Designing a minibinder against a bacterial prolyl-tRNA synthetase associated domain-containing protein

Target sequence: MSTQTPVTKEQLFAKLDGLGIAHKTVDHAPAHTVEEARRYRGDLPGGHCKNLFLKDKKGRLFLVVALEDRAIDVQKLAKQIGAARLSFGKPELLRQVLGVEPGSVTPFALLNDRDQRVQVVLDKEMLDHDILNYHPLKNDGTTALTAADLQHFIRACGHRPVIVDFAEIEQKG

Starting binder sequence: QLRRLRADFYFLMWLVLEENGSIKDPKAFREVLRKAIERYVEDVRKKSPKLSKKTIERYAKKHEKLAMKLWKDMQKDN

Computed backbone of the complex, before any changes:
């Protein structure tokens, strides 16, 4: 049986090119402080995101992609998407399913999820940005693409994302 | 209103949670969180010396509590 070799950055770029998706990558050092993270993220146009690899107590897996400053009440999100109580997926599971390390979680890692084990959840307001920025499988770079092309990529990986209005969830109380 | 300070602490909280939220030992998670907050507080004090130390510490304490609460909630049954 084949071993699960994680997709490389070069293979990711080839996939994006094959889909006709325009993308641009800036290389940078991994950020270790708020200032370093803000420097790389703030100097690049477009939206920046947090990417949460979560598991519910029934063993279902989720990748939540949201604007970096989005308020997220994780258990209210669980109710909205029909998940049981959510927790962070362990690094071993993250590597197994998405082929990336903590700190490098990205929707681009869905190329590694060949069996569509992960339910993708997208922030509605994130999708209103023209340009979005994500790590290209490693945290020493940032790749920009349009929000429309992000959705195109996710569907080309075989996923059907659920779009969530987090502002609406937060206001329900 | 200190929008940038609050946004920075909220961003920092999630940065720590993204990288370390799966840590199971509460002492280990708290230590990583505490170090990240202390580093940021030192930087803010250097770059914004006129900003109240009391205000900085209040926001740091608030977000430390929020991060610990969220982390603890996400340890249940998992």
């Amino acid at each position: 049986m084949s071993t699960q070799t994680p997709v490389t950055k070069e293979q990711l770029f080839a996939k994006l090119d094959g889909l006709g998706i325009a993308h641009k990558t800036v290389d940078h050092a991994p950020a270790h402080t708020v200032e370093e993270a803000r420097r790389y993220r703030g100097d690049l146009p477009g939206g920046h995101c947090k990417n949460l690899f979560l598991k519910d107590k029934k063993g279902r897996l989720f990748l939540v992609v949201a604007l970096e400053d989005r308020a997220i009440d994780v258990q209210k999100l669980a109710k909205q998407i029909g998940a049981a109580r959510l927790s962070f997926g362990k690094p071993e599971l993250l590597r197994q399913v998405l082929g990336v390390e903590p700190g490098s979680v990205t929707p681009f890692a869905l190329l590694n999820d060949r069996d569509q084990r992960v339910q993708v959840v997208l922030d509605k307001e994130m999708l209103d940005h023209d340009i979005l920025n994500y790590h290209p499988l490693k945290n020493d770079g940032t790749t920009a693409l349009t929000a429309a092309d992000l959705q195109h990529f996710i569907r080309a990986c075989g996923h059907r994302p659920v779009i969530v209005d987090f502002a609406e969830i937060e206001q329900k109380g | 209103q200190l929008r940038r300070l609050r946004a920075d602490f909220y961003f920092l909280m999630w940065l720590v949670l993204e990288e370390n939220g799966s840590i199971k030992d509460p002492k280990a998670f708290r230590e990583v969180l505490r170090k990240a907050i202390e580093r940021y507080v030192e930087d803010v004090r250097k770059k914004s010396p006129k900003l109240s130390k009391k205000t900085i510490e209040r926001y740091a304490k608030k977000h430390e509590k929020l991060a610990m609460k969220l982390w603890k909630d996400m340890q249940k049954d998992n």

Every structure and outcome here is a computed prediction, and none rests on a binding measurement.

1. Phe11Leu, in the binder's first helix, ranks worse than its parent, the starting design. The phenylalanine lies against the target's Val34, Ala37 and Glu68, whereas the leucine meets only Arg38. Binder Glu19 also loses touch with target Gly103. In this parent, the smaller side chain seems to cover the patch less well.

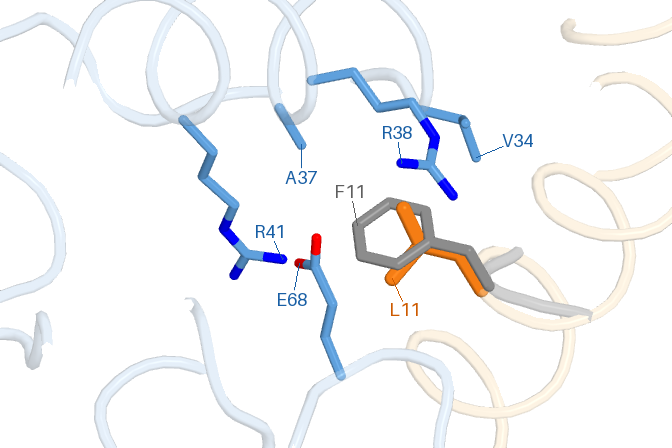
Phe11Leu near target Val34, Ala37, Arg38 and Glu68, with the old side chain gray, the new one orange and target residues blue. Dashes in these pictures mark polar contacts in a single prediction; the description keeps to bonds found in a majority of the models.

2. Asp8Tyr, on the same helix, ranks far worse. The aspartate rests on target Val34 and forms a salt bridge with Arg38; with tyrosine, no reliable pose emerges. Trading a short acid for a bulky, neutral ring probably costs both charge pairing and fit.

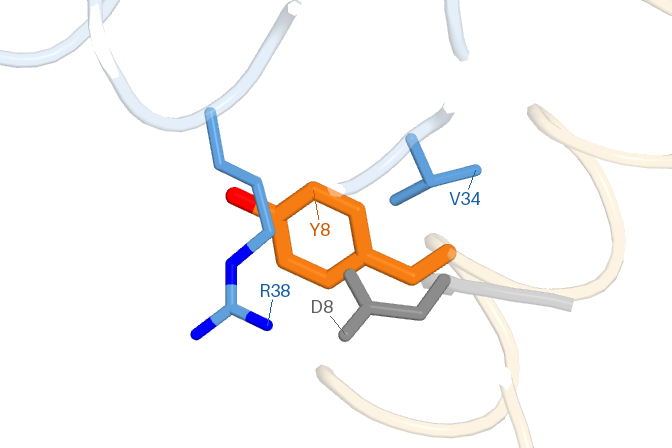
Asp8Tyr with target Val34 and Arg38.

3. With Met74Ala, in the third helix, the design ranks better and becomes the parent. Methionine contacts the target's Val74, Ser87 and Phe88, alanine only Phe88. The binder shifts, bringing its Arg6, Ala7 and Tyr10 against target Ala71, Asp69 and Ile72, respectively, while giving up contacts with target Lys50, Lys90 and Gly103. Removing bulk may let the first helix settle along the target's loop.

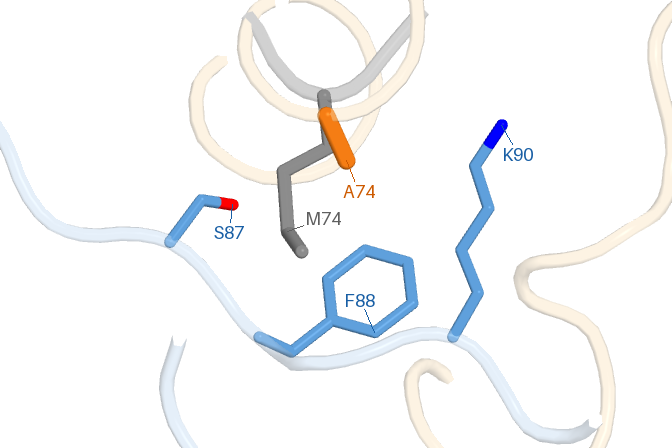
Met74Ala near target Ser87, Phe88 and Lys90, with the old binder laid onto the new pose.

4. Together, Asp8Glu and Asp73Ser rank far worse. In the parent, these first- and third-helix aspartates form salt bridges with target Arg38 and Arg85, respectively. Glutamate keeps the charge but lengthens the side chain, while serine removes the charge. The resulting pose is uncertain, and either mutation could be responsible.

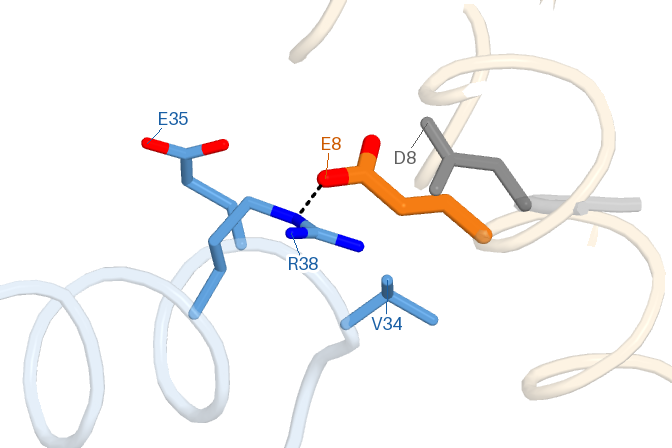
Asp8Glu with target Val34, Glu35 and Arg38.

5. Asn20Arg, in the first helix, ranks worse. Neither side chain makes lasting contact with the target, yet binder Tyr10 parts from target Ala71, and binder Asp77 from target Lys57. The effect appears indirect, and the contacts do not reveal its cause.

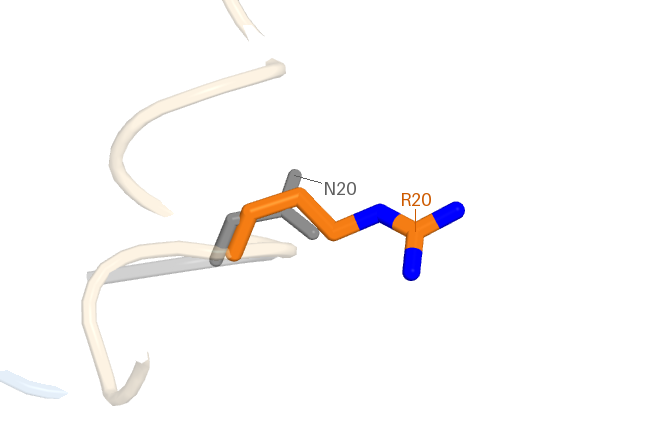
Asn20Arg, with no target residue close enough to be drawn.

6. Ala74Tyr yields a design that ranks far worse. The alanine sits against target Phe88, but the tyrosine version has no dependable placement. Since alanine also outranks methionine, this position probably has little room to spare.

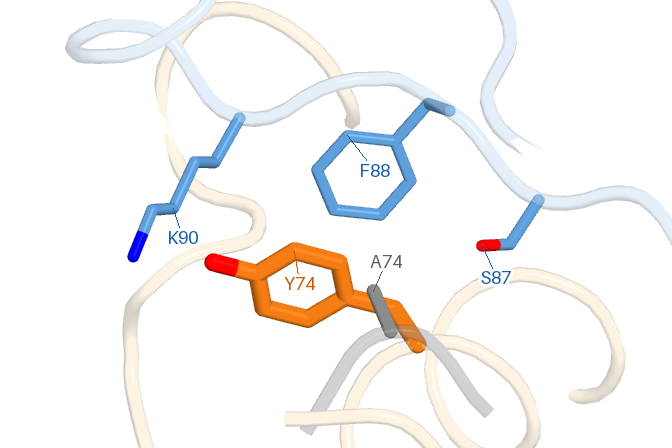
Ala74Tyr with target Ser87, Phe88 and Lys90.

7. The first-helix pair Trp14Phe and Leu15Met ranks better, and both carry forward. Tryptophan lies on the target's Leu52, Leu54 and Phe88; phenylalanine keeps Leu52 and Phe88 and reaches Lys50 and Ile72. Leucine only grazes target His32 and Gly103, while methionine rests on Thr33. Elsewhere, binder Arg6 gains a salt bridge to target Glu170 and binder Asp77 a hydrogen bond to target Ser87, though binder Leu70 and Ala74 lose their contacts. A more compact ring and a flexible nonpolar neighbor may fit better, but their contributions cannot be separated.

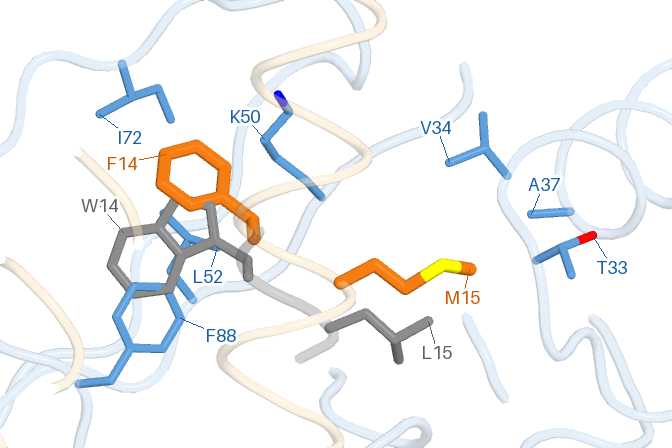
Trp14Phe and Leu15Met with target Thr33, Lys50, Leu52, Ile72 and Phe88.

8. Combining Gln75Ser and Asp77Glu in the third helix ranks worse. Serine hydrogen-bonds to target Lys90, which glutamine merely brushes. Glutamate pairs with target Lys55, abandoning the aspartate's salt bridge to Arg85 and hydrogen bond to Ser87. Some packing is gained elsewhere, but binder Phe14 loses target Lys50 and Ile72. The new contacts apparently do not compensate, though neither mutation can be blamed alone.

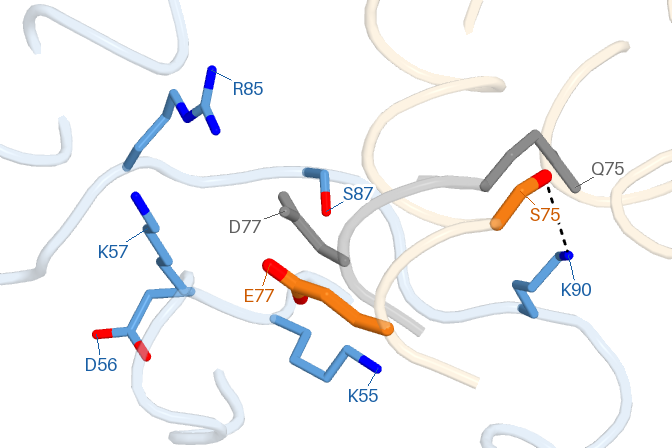
Gln75Ser and Asp77Glu with target Lys55, Arg85, Ser87 and Lys90.

9. Met15Lys ranks far worse. The lysine leaves the methionine's place on target Thr33, touching His32 and hydrogen-bonding to the backbone of Ala31. Binder Phe14 loses target Lys50, and the bridge from binder Arg6 to target Glu170 disappears. A charged group is costly to shield from water, and one plausible reading is that this site prefers nonpolar packing.

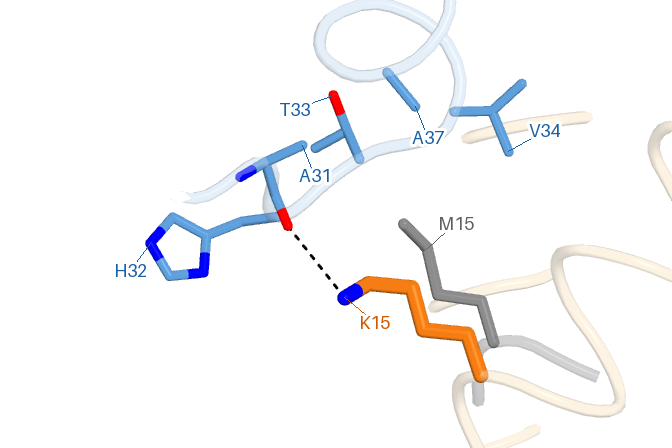
Met15Lys with target Ala31, His32 and Thr33.

10. The design carrying Arg39Ile and Asp73Arg ranks far worse. Arg39, in the binder's second helix, scarcely reaches target Thr33, while binder Asp73 pairs with target Arg85. The mutant has no trustworthy pose. Repulsion between the new arginine and Arg85 is a likely cause, although the isoleucine may contribute.

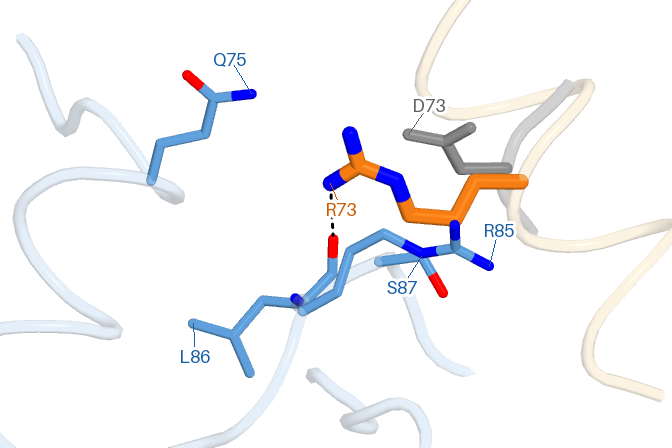
Asp73Arg with target Gln75, Arg85 and Ser87.

11. Asn78Gln, at the binder's C-terminus, ranks about the same, so the parent stays. Both amides lie against target Lys90, but the longer glutamine lacks the hydrogen bond to Lys55. Binder Arg6 also loses its bridge to target Glu170. Neither interaction looks essential.

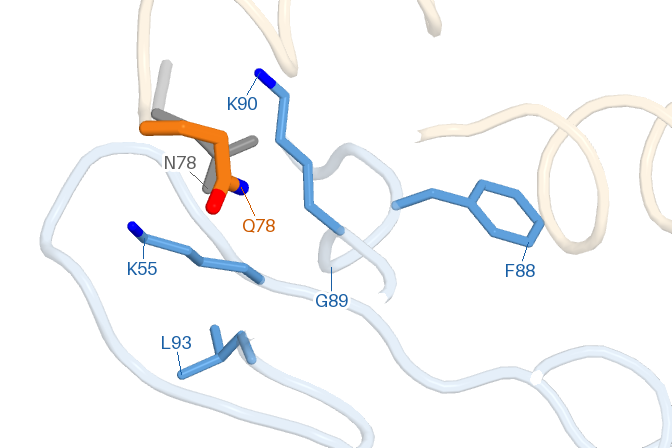
Asn78Gln with target Lys55 and Lys90.

12. Asp43Tyr, in the second helix, leaves the ranking essentially unchanged and is not kept. The aspartate sits near the like-charged target Glu35, and tyrosine packs against that residue instead. Removing the apparent repulsion brings no clear gain, perhaps because water already screens it.

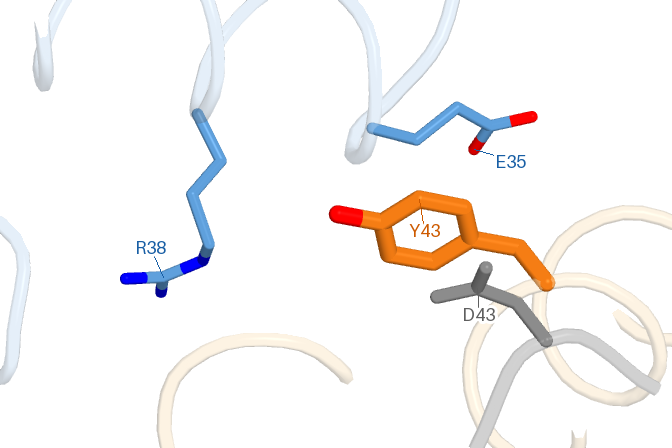
Asp43Tyr with target Glu35 and Arg38.

13. Phe14Tyr ranks level with the parent, which keeps its phenylalanine. The ring still contacts target Lys50, Leu52, Ile72 and Phe88, and the hydroxyl allows a hydrogen bond to the backbone of Ile72, while binder Arg6 loses target Glu170. The packing that the two rings share seems to matter more than the added bond.

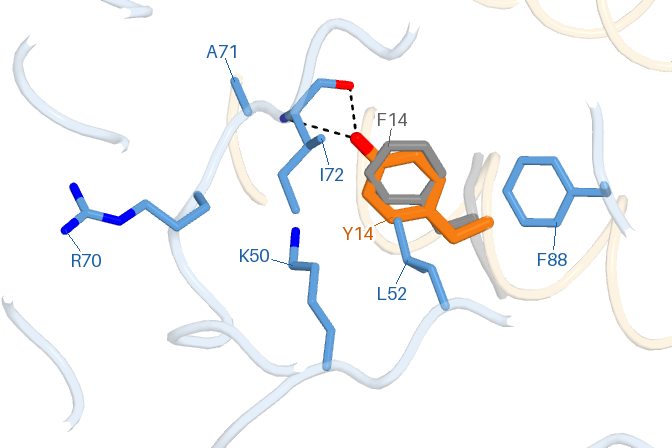
Phe14Tyr with target Lys50, Leu52, Ile72 and Phe88.

14. Phe11Leu, made in the current parent, ranks better and is kept. Phenylalanine here touches target Val34, Ala37 and Arg41; leucine contacts only Val34, and the bridge from binder Arg6 to target Glu170 goes. These losses do not explain the gain. In design 1 the same mutation ranks worse, with leucine meeting Arg38 instead, so the intervening mutations at binder positions 14, 15 and 74 have probably changed what fits.

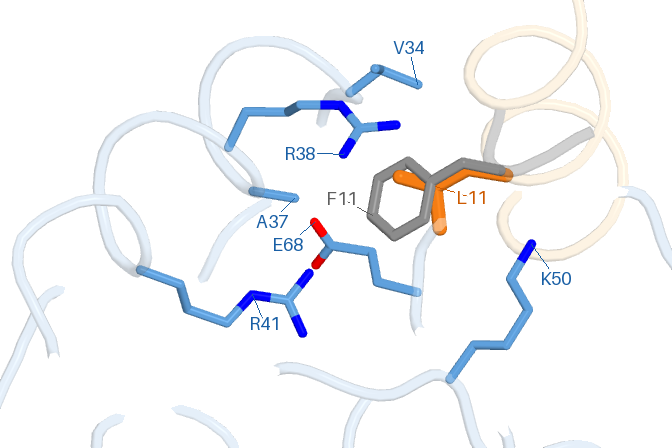
Phe11Leu with target Val34, Ala37, Arg38 and Arg41.

15. Leu12Met with Asp73Trp ranks far worse. In the first helix, methionine keeps leucine's contact with target Val34. In the third, tryptophan lies against target Arg85 but cannot form the aspartate's salt bridge. That loss is the likelier cause, as in designs 4 and 10, though binder Asp73 is never mutated alone.

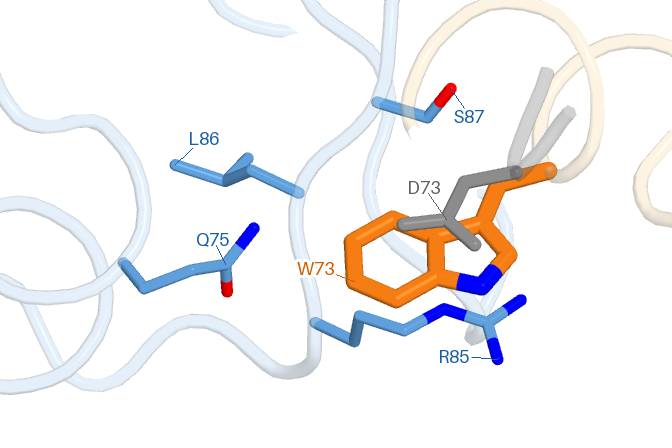
Asp73Trp with target Gln75, Arg85 and Ser87.

The best overall is design 14, carrying Phe11Leu, Trp14Phe, Leu15Met and Met74Ala. It ranks far better than the start, and its interface is predicted with confidence.

Final binder sequence: QLRRLRADFYLLMFMVLEENGSIKDPKAFREVLRKAIERYVEDVRKKSPKLSKKTIERYAKKHEKLAMKLWKDAQKDN

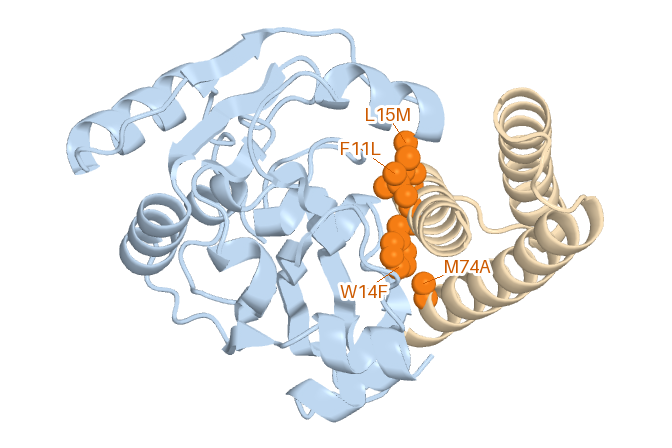
The final complex, with the target pale blue, the binder pale orange and side chains that differ from the start as orange spheres.

The predictions favor a largely nonpolar face on the binder's first helix. Position 14 suits phenylalanine or tyrosine, set among target Lys50, Leu52, Ile72 and Phe88. Binder Leu11, Leu12 and Met15 gather around target Val34, with leucine preferred at 11 only in the later background, while binder Tyr10 covers target Ala71 and Ile72. In the third helix, position 74 does best small.

They also favor aspartates facing the target's arginines: binder Asp8 at Arg38, and binder Asp73 and Asp77 at Arg85, although the evidence for 73 and 77 comes from paired mutations. They disfavor tyrosine at binder positions 8 and 74, lysine at 15, arginine at 20 and loss of the acid at 73. Positions 43 and 78 tolerate the substitutions tried, and an added hydrogen bond is, by itself, no reason to expect tighter binding.